The binder covers a surface of beta strands, flanking helices and charged loops on a HAD-superfamily hydrolase from Lactobacillaceae. All structures and changes in binding described here come from a computer model, and none has been observed experimentally.

Target sequence: MQQHPAAFDGAQAVLERVVAVGGHNYLMTHRNEQAQVYLQEAGLAQYFTDAVTAAQPFPRKPDPAALNYLLDKHQVDRRQAVMVGDRNLDIDAGHNAGIAGYLFDIDRLIHVTSTPEVQVTNLNELLPLVR

Starting binder, an 80-residue minibinder: SPPPADAPPPTIIGSLDALLALLALLASPGYGEFEKRSLGLSDEEFAREFREFMREHHGEDVDDEDARIAVALFRRFLAQ

Predicted complex (target, then binder):
């Protein structure tokens, strides 16, 4: 894989910034372990503290169970937590777990039916929000 | 300016399932043939082909919304 989707631009910078300021990143995906293999090969896995994947038997988003599991397990302050997703159900899952939702919609393709606190078209736009 | 010294640390939960589905496609054996077949397809046709490819090669059921977003991301990738 010699070429990366431009949609991924900014991902490393954001993940690094969170870690640099003492924060934590978590992965929550409906996909199987193949997504984690890609992140490992791209050198991004090192920035994640934990993950929930399809290997675990949680109800699907927008049910907050998987998200609550991560937040409770790691004693995360929900006021400082953000769900970054690329669909309405991601934002709804975040809100159902009591955290903010930021919607990544690179081409403004989504008919937004959720109430994201922030909408971005480029992941680099998240950098000013990580303090 | 940095947050106060006693502020709780930030936490991000990333859940970009449509983007991750695209990345799985790009890493798949058979991607080249899939790319060729996708030429000239409508977005709906392409999303259907993408879902079938993911089921066949990865055993994953990609829902309609993920597939539509992945198709849009894929077309953007091809244009870069």
């Amino acid at each position: 894989m010699q070429q990366h989707p431009a949609a991924f631009d900014g991902a490393q910078a954001v993940l690094e910034r969170v870690v640099a300021v003492g924060g934590h990143n978590y992965l929550m995906t409906h996909r199987n372990e193949q997504a984690q293999v890609y992140l490992q090969e791209a050198g991004l896995a090192q920035y994640f503290t934990d993950a929930v994947t399809a290997a675990q038997p949680f109800p699907r988003k927008p049910d907050p169970a998987a998200l609550n599991y991560l937040l409770d397990k790691h004693q995360v302050d929900r006021r400082q937590a953000v769900m970054v997703g690329d669909r309405n159900l991601d934002i709804d899952a975040g809100h159902n777990a009591g955290i903010a939702g930021y919607l990544f919609d690179i081409d403004r393709l989504i008919h937004v039916t959720s109430t994201p606190e922030v909408q971005v078209t480029n992941l680099n736009e998240l950098l000013p929000l990580v303090r | 300016s940095p947050p106060p010294a006693d502020a709780p640390p930030p936490t991000i939960i990333g859940s970009l399932d449509a983007l991750l589905a695209l990345l799985a496609l790009l890493a798949s054996p058979g991607y080249g043939e899939f790319e060729k077949r996708s030429l000239g397809l409508s977005d709906e046709e392409f999303a259907r082909e993408f879902r079938e490819f993911m089921r066949e090669h990865h055993g994953e059921d990609v829902d309609d919304e993920d597939a539509r977003i992945a198709v849009a991301l894929f077309r953007r990738f091809l244009a870069q």

Binder residues 11 to 14 form a strand that pairs with target strands on both sides, along H24 to M28 and V82 to V84. A short loop leads into the binder's first helix, and its fourth helix runs past target R87, I106 and D107. Edits always refer to the binder. Each candidate is made from the current lead, initially the starting design, and ranked against it.

The first candidate, I12F+D17L, ranks lower and is discarded. The model finds no reliable placement for it. In the lead, strand residue I12 rests against target V18 and V84, while D17, at the start of the first helix, hydrogen-bonds to target T29 and forms a salt bridge with K61. Phenylalanine may crowd the first site, and leucine cannot supply the polar bonds of the second.

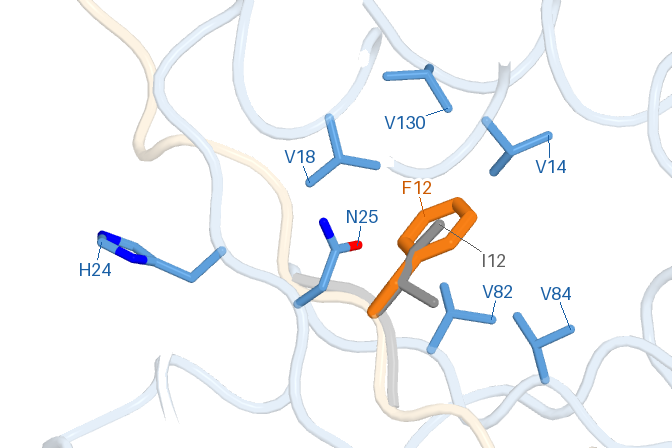
I12F near target V18, V82 and V84, with the old side chain gray, the new one orange and target residues blue. Each close-up shows one of several predicted models, with close polar atoms joined by dashes; the text goes by what most predictions agree on, which may be fewer bonds.

A5P+L73M ranks higher and becomes the current lead. Loop position 5 makes no lasting contact as either residue. In the fourth helix, M73 keeps the leucine's contacts with target A7 and I106 and also reaches F104. Flexible methionine may fit this nonpolar patch better, although proline could contribute by stiffening the loop.

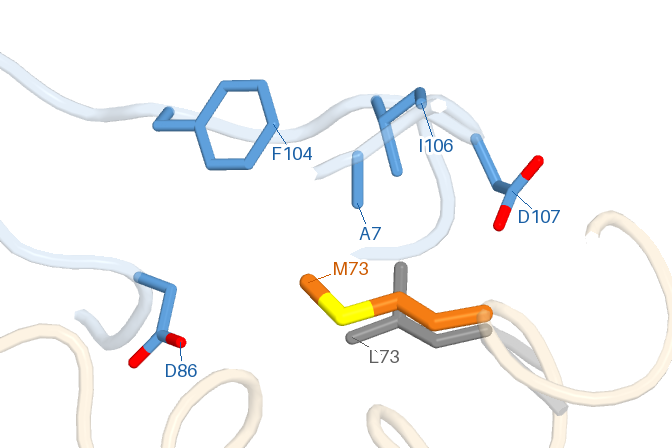
L73M beside target A7, F104 and I106.

With P9V+R76H, the candidate ranks lower, so the lead stands. Loop position 9 moves from target G22 to V82, and neighboring P8 loses its contacts. In the fourth helix, H76 still touches target I106, but the arginine's salt bridge with D107 becomes a hydrogen bond. Giving up a charge pair is a plausible cost, since histidine is shorter and mostly neutral.

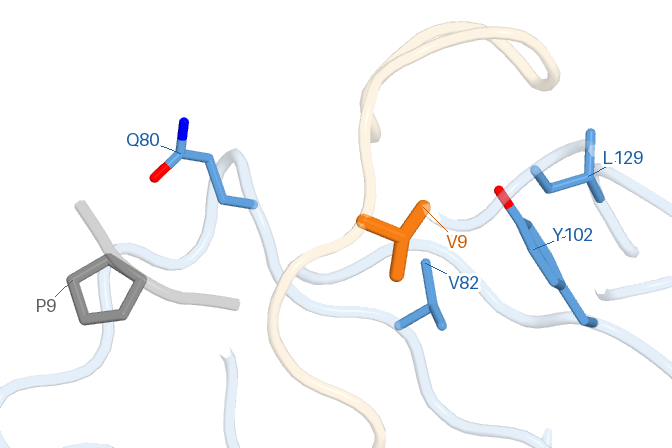
P9V near target Q80 and V82, with the old binder laid onto the new pose.

D17I+L19Y ranks far lower and is dropped. Its position on the target cannot be predicted with confidence. Isoleucine removes the side-chain bonds of D17 to target T29 and K61, and tyrosine puts a large ring where L19, in the same helix, lies against target A7 and F8. Lost polar partners, crowding or both could be responsible.

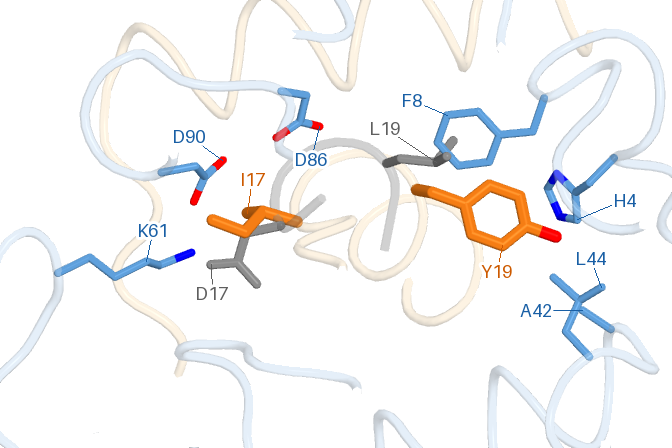
D17I+L19Y with target F8, K61, D86 and D90.

The candidate S15W+L16K also ranks far lower. In the loop after the strand, S15 hydrogen-bonds to target K61, D90 and the backbones of M28 and V84. W15 abandons these bonds and lies against target V14, L15, F48 and L123. K16 stays beside target D86 and F104 but loses the leucine's contacts with V84 and G85. New nonpolar contacts apparently cannot make up for disrupting this loop, and neither edit is kept.

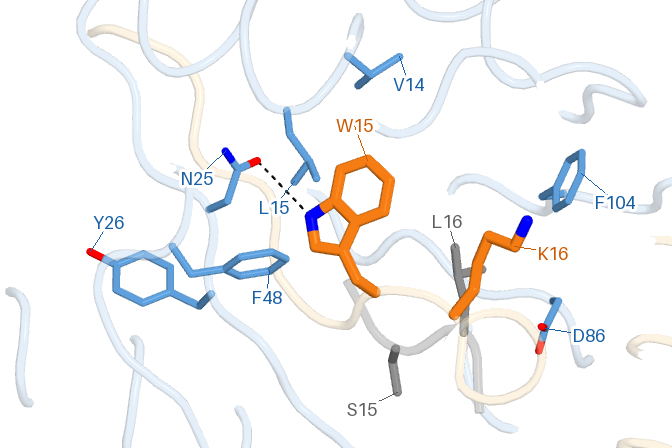
S15W+L16K among target V14, L15, F48, D86 and F104.

I13V+G14A ranks higher, and both strand edits pass into the current lead. V13 retains the isoleucine's contacts with target Y26, L67 and M83 and also touches M28. The new methyl group of A14 meets target F48, and both residues preserve their backbone pairing. Alanine may fill a small gap while making the strand less flexible, and valine is well suited to strands. Their shares of the gain are unresolved.

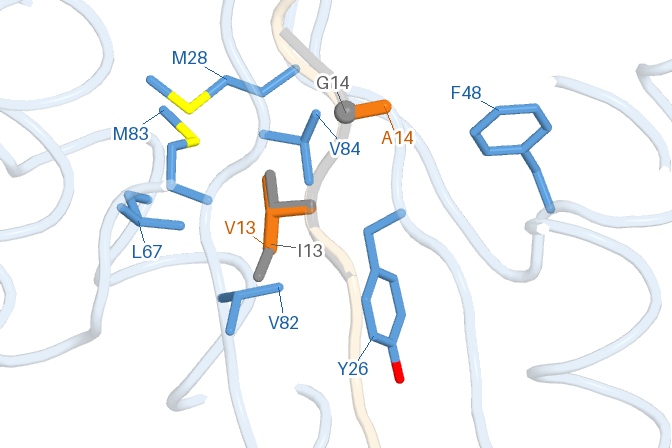
I13V+G14A with target Y26, M28, F48, L67 and M83.

L23D+D63A ranks far lower and goes no further. L23, in the first helix, lies against the rings of target F8 and Y38, a poor setting for a carboxylate. The binder shifts, and D23 pairs with target R31 instead. Meanwhile, loop residue A63 cannot keep the aspartate's salt bridge to target R87. The new charge pair seems a poor exchange for these losses.

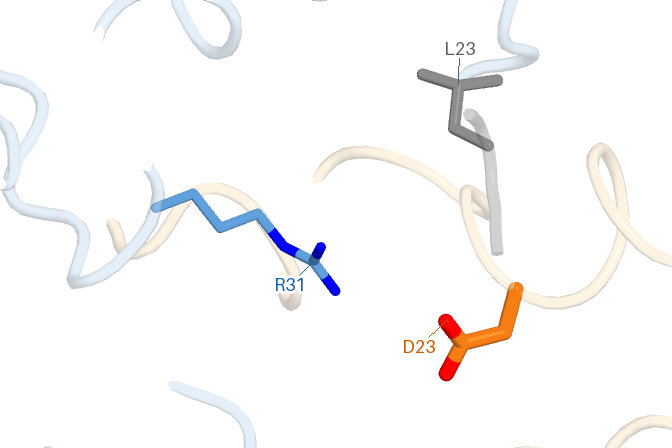
L23D and target R31, with the old binder laid onto the new pose.

For V13I+Q80L the ranking is far lower, leaving the lead unchanged. I13 touches the same target residues as valine. At the binder's C terminus, Q80 hydrogen-bonds to the backbone of target H4 and A6, whereas L80 has no stable contact. The contacts point to the loss of this terminal attachment, though the strand edit may also matter.

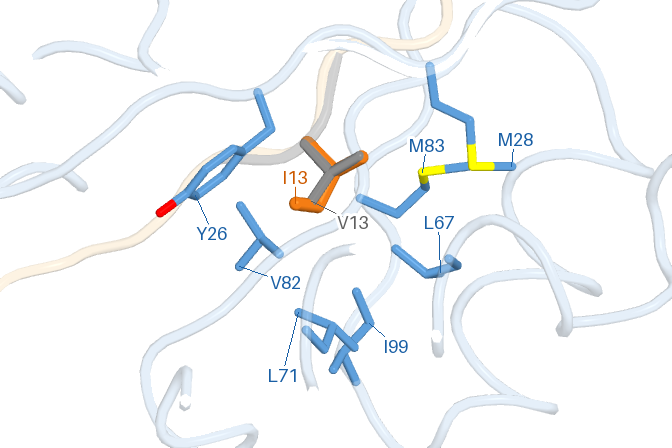
V13I among target Y26, M28, L67 and M83.

A27W+V62A ranks far lower and is set aside. In the first helix, W27 extends the alanine's contact with target Y38 to H4 and A42, while loop position 62 loses only a glancing contact with target R31. These changes do not readily explain so large a drop. The bulky ring may displace the binder, since V13 and A14 lose their contacts with target M28 and F48, respectively.

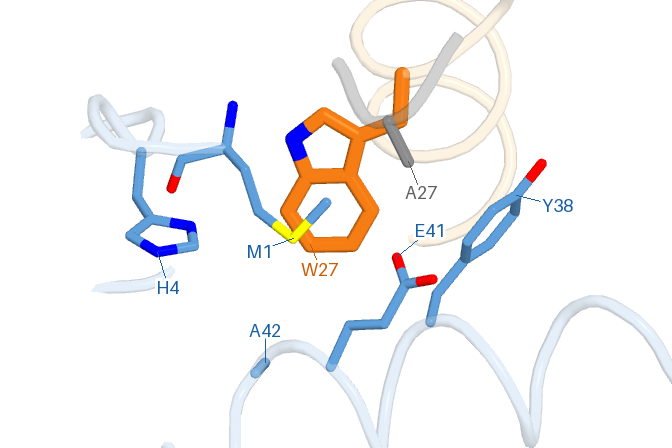
A27W beside target H4, Y38 and A42.

S15G+E60K likewise ranks far lower and is not retained. G15 keeps the backbone bond to target V84 but has no hydroxyl for K61 and D90. In a later loop, E60 forms a salt bridge with target R31 and hydrogen-bonds to N32, whereas K60 bonds only to the backbone of target H30. Both edits remove polar links, and a positive charge probably suits the surroundings of R31 poorly.

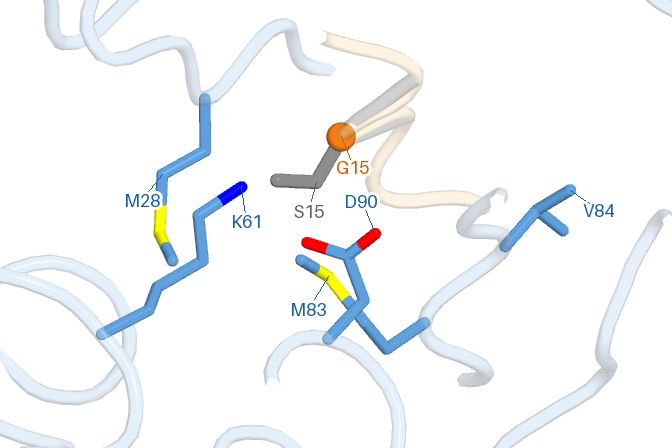
S15G with target M28, K61, V84 and D90.

The lead stays in place after L19A+A21R, which ranks lower. Both positions lie in the first helix. A19 still touches target F8 and bonds to D86 through its backbone, but no longer reaches A7. R21 replaces an alanine that only grazes target R31, bringing positive charge close to both R31 and R87. Thinner packing and charge repulsion are both reasonable explanations.

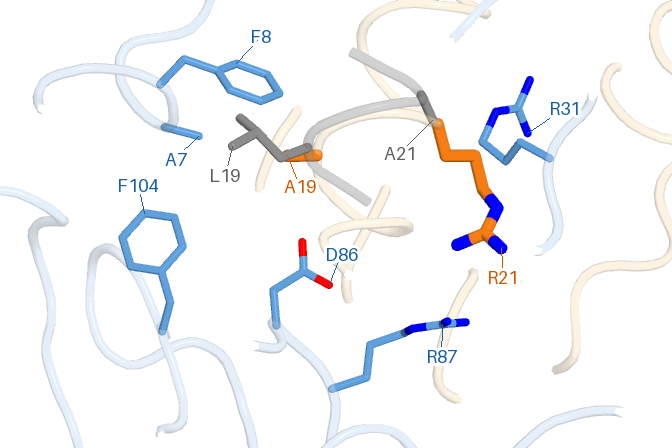
L19A+A21R near target A7, F8, R31 and R87.

P8H+D66Y ranks lower and is discarded. Loop residue H8 keeps the proline's contacts with target D77 and Q80 and adds a hydrogen bond to D77. In the fourth helix, Y66 rests against target H30 and R87 but gives up the aspartate's salt bridges to R31 and R87. Binder E60 also loses its hydrogen bonds to target N32. The lost polar links probably outweigh the added contacts.

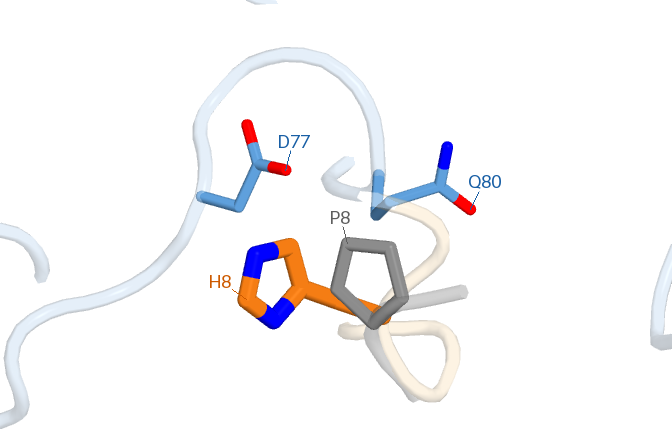
P8H beside target D77 and Q80.

A14G+R68K ranks lower too, so the lead keeps its alanine and arginine. G14 preserves the strand pairing but loses target F48, and V13 loses M28. Position 68, in the fourth helix, only brushes target L109 with either side chain. This supports a role for the methyl group at position 14, without isolating it.

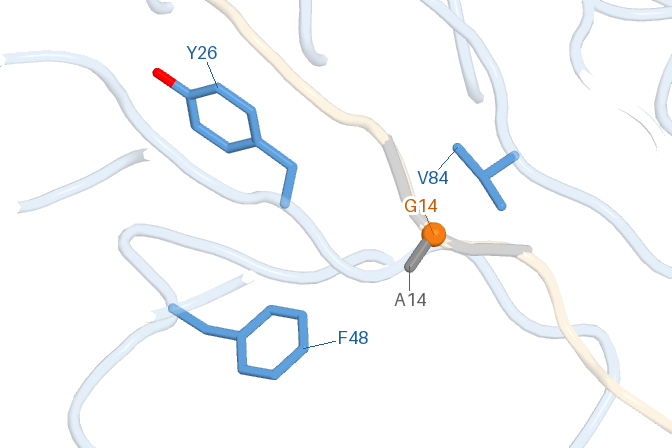
A14G with target Y26, F48 and V84.

The candidate P10H+D17Y ranks far lower and is dropped. Just before the strand, H10 keeps the backbone bond to target H24 and trades contact with G23 for Q80. Y17 lies against target R87 but loses the aspartate's bonds to T29, H30 and K61. Leucine, isoleucine and tyrosine at position 17 all accompany lower rankings, suggesting that the small acidic side chain matters, although each comes with a second edit.

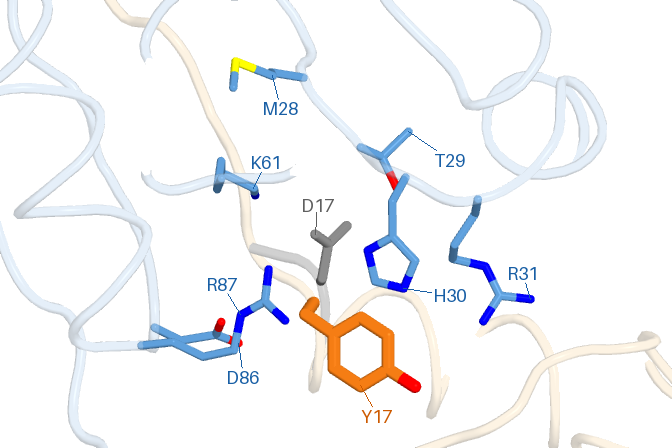
D17Y near target T29, H30, K61 and R87.

A21G+E60Q ranks far lower and leaves the lead as it is. Q60 can hydrogen-bond to target R31, but the salt bridge and the bonds to N32 disappear. Together with the lysine variant, this suggests a preference for negative charge here. G21 grazes target R31 as alanine does, yet glycine may loosen the first helix, where L20 loses contact with target R31 and L39.

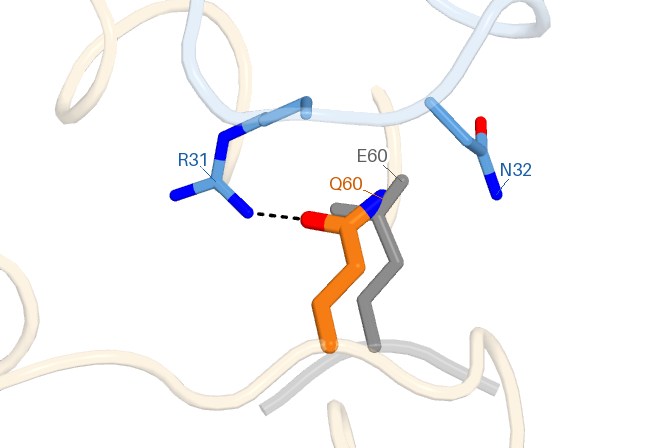
E60Q beside target R31 and N32.

P9V+D66E ranks higher and becomes the current lead. The longer E66 keeps the salt bridges to target R31 and R87, adds a hydrogen bond to H30 and no longer sits close to the like charge of D86. V9 again trades target G22 for V82. Because P9V also appears in a lower-ranking candidate, the glutamate is the more likely source of the gain, but the partner edits and the leads differ between those comparisons.

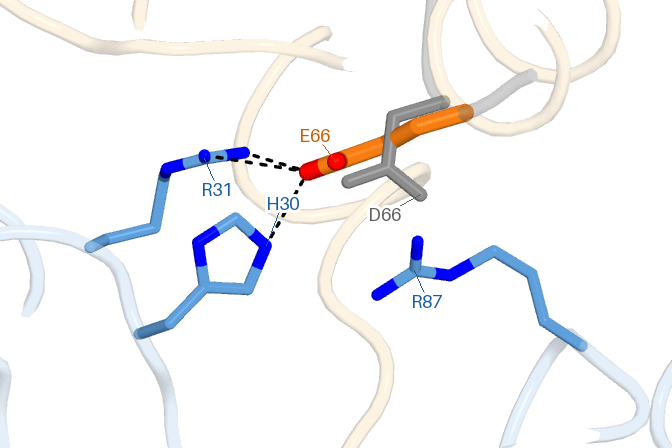
D66E with target H30, R31 and R87.

This design is the best overall. It carries A5P+P9V+I13V+G14A+D66E+L73M, ranks far higher than the starting binder and has a confidently predicted interface.

Final sequence: SPPPPDAPVPTIVASLDALLALLALLASPGYGEFEKRSLGLSDEEFAREFREFMREHHGEDVDDEEARIAVAMFRRFLAQ

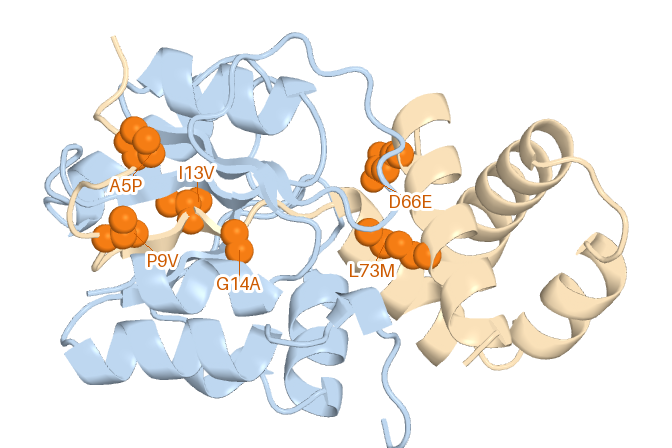
The final complex, with the target pale blue, the binder pale orange and side chains that differ from the start shown as orange spheres.

On this target, the predictions favor a binder strand paired on both sides, with compact nonpolar side chains: isoleucine at 12, valine at 13 and alanine at 14, the last facing target F48. Just beyond it, they favor a small hydroxyl at 15 and aspartate at 17, both engaging target K61. Leucines at 16, 19 and 23 cover the region of target F104, F8 and Y38, and methionine at 73 lies against target A7 and I106.

Around the positive patch of target R31 and R87, the predictions favor acidic residues at binder positions 60, 63 and 66, with glutamate at 66 offering extra reach. Binder R76 supplies the opposite charge for target D107, and binder Q80 holds the backbone near the target's N terminus. Because the edits come in pairs, each preference remains an inference. The changes to avoid, on these predictions, are large rings at 12, 15, 17, 19 or 27, a charge in place of leucine at 16 or 23, and removing acids or adding positive charge near the target's arginines.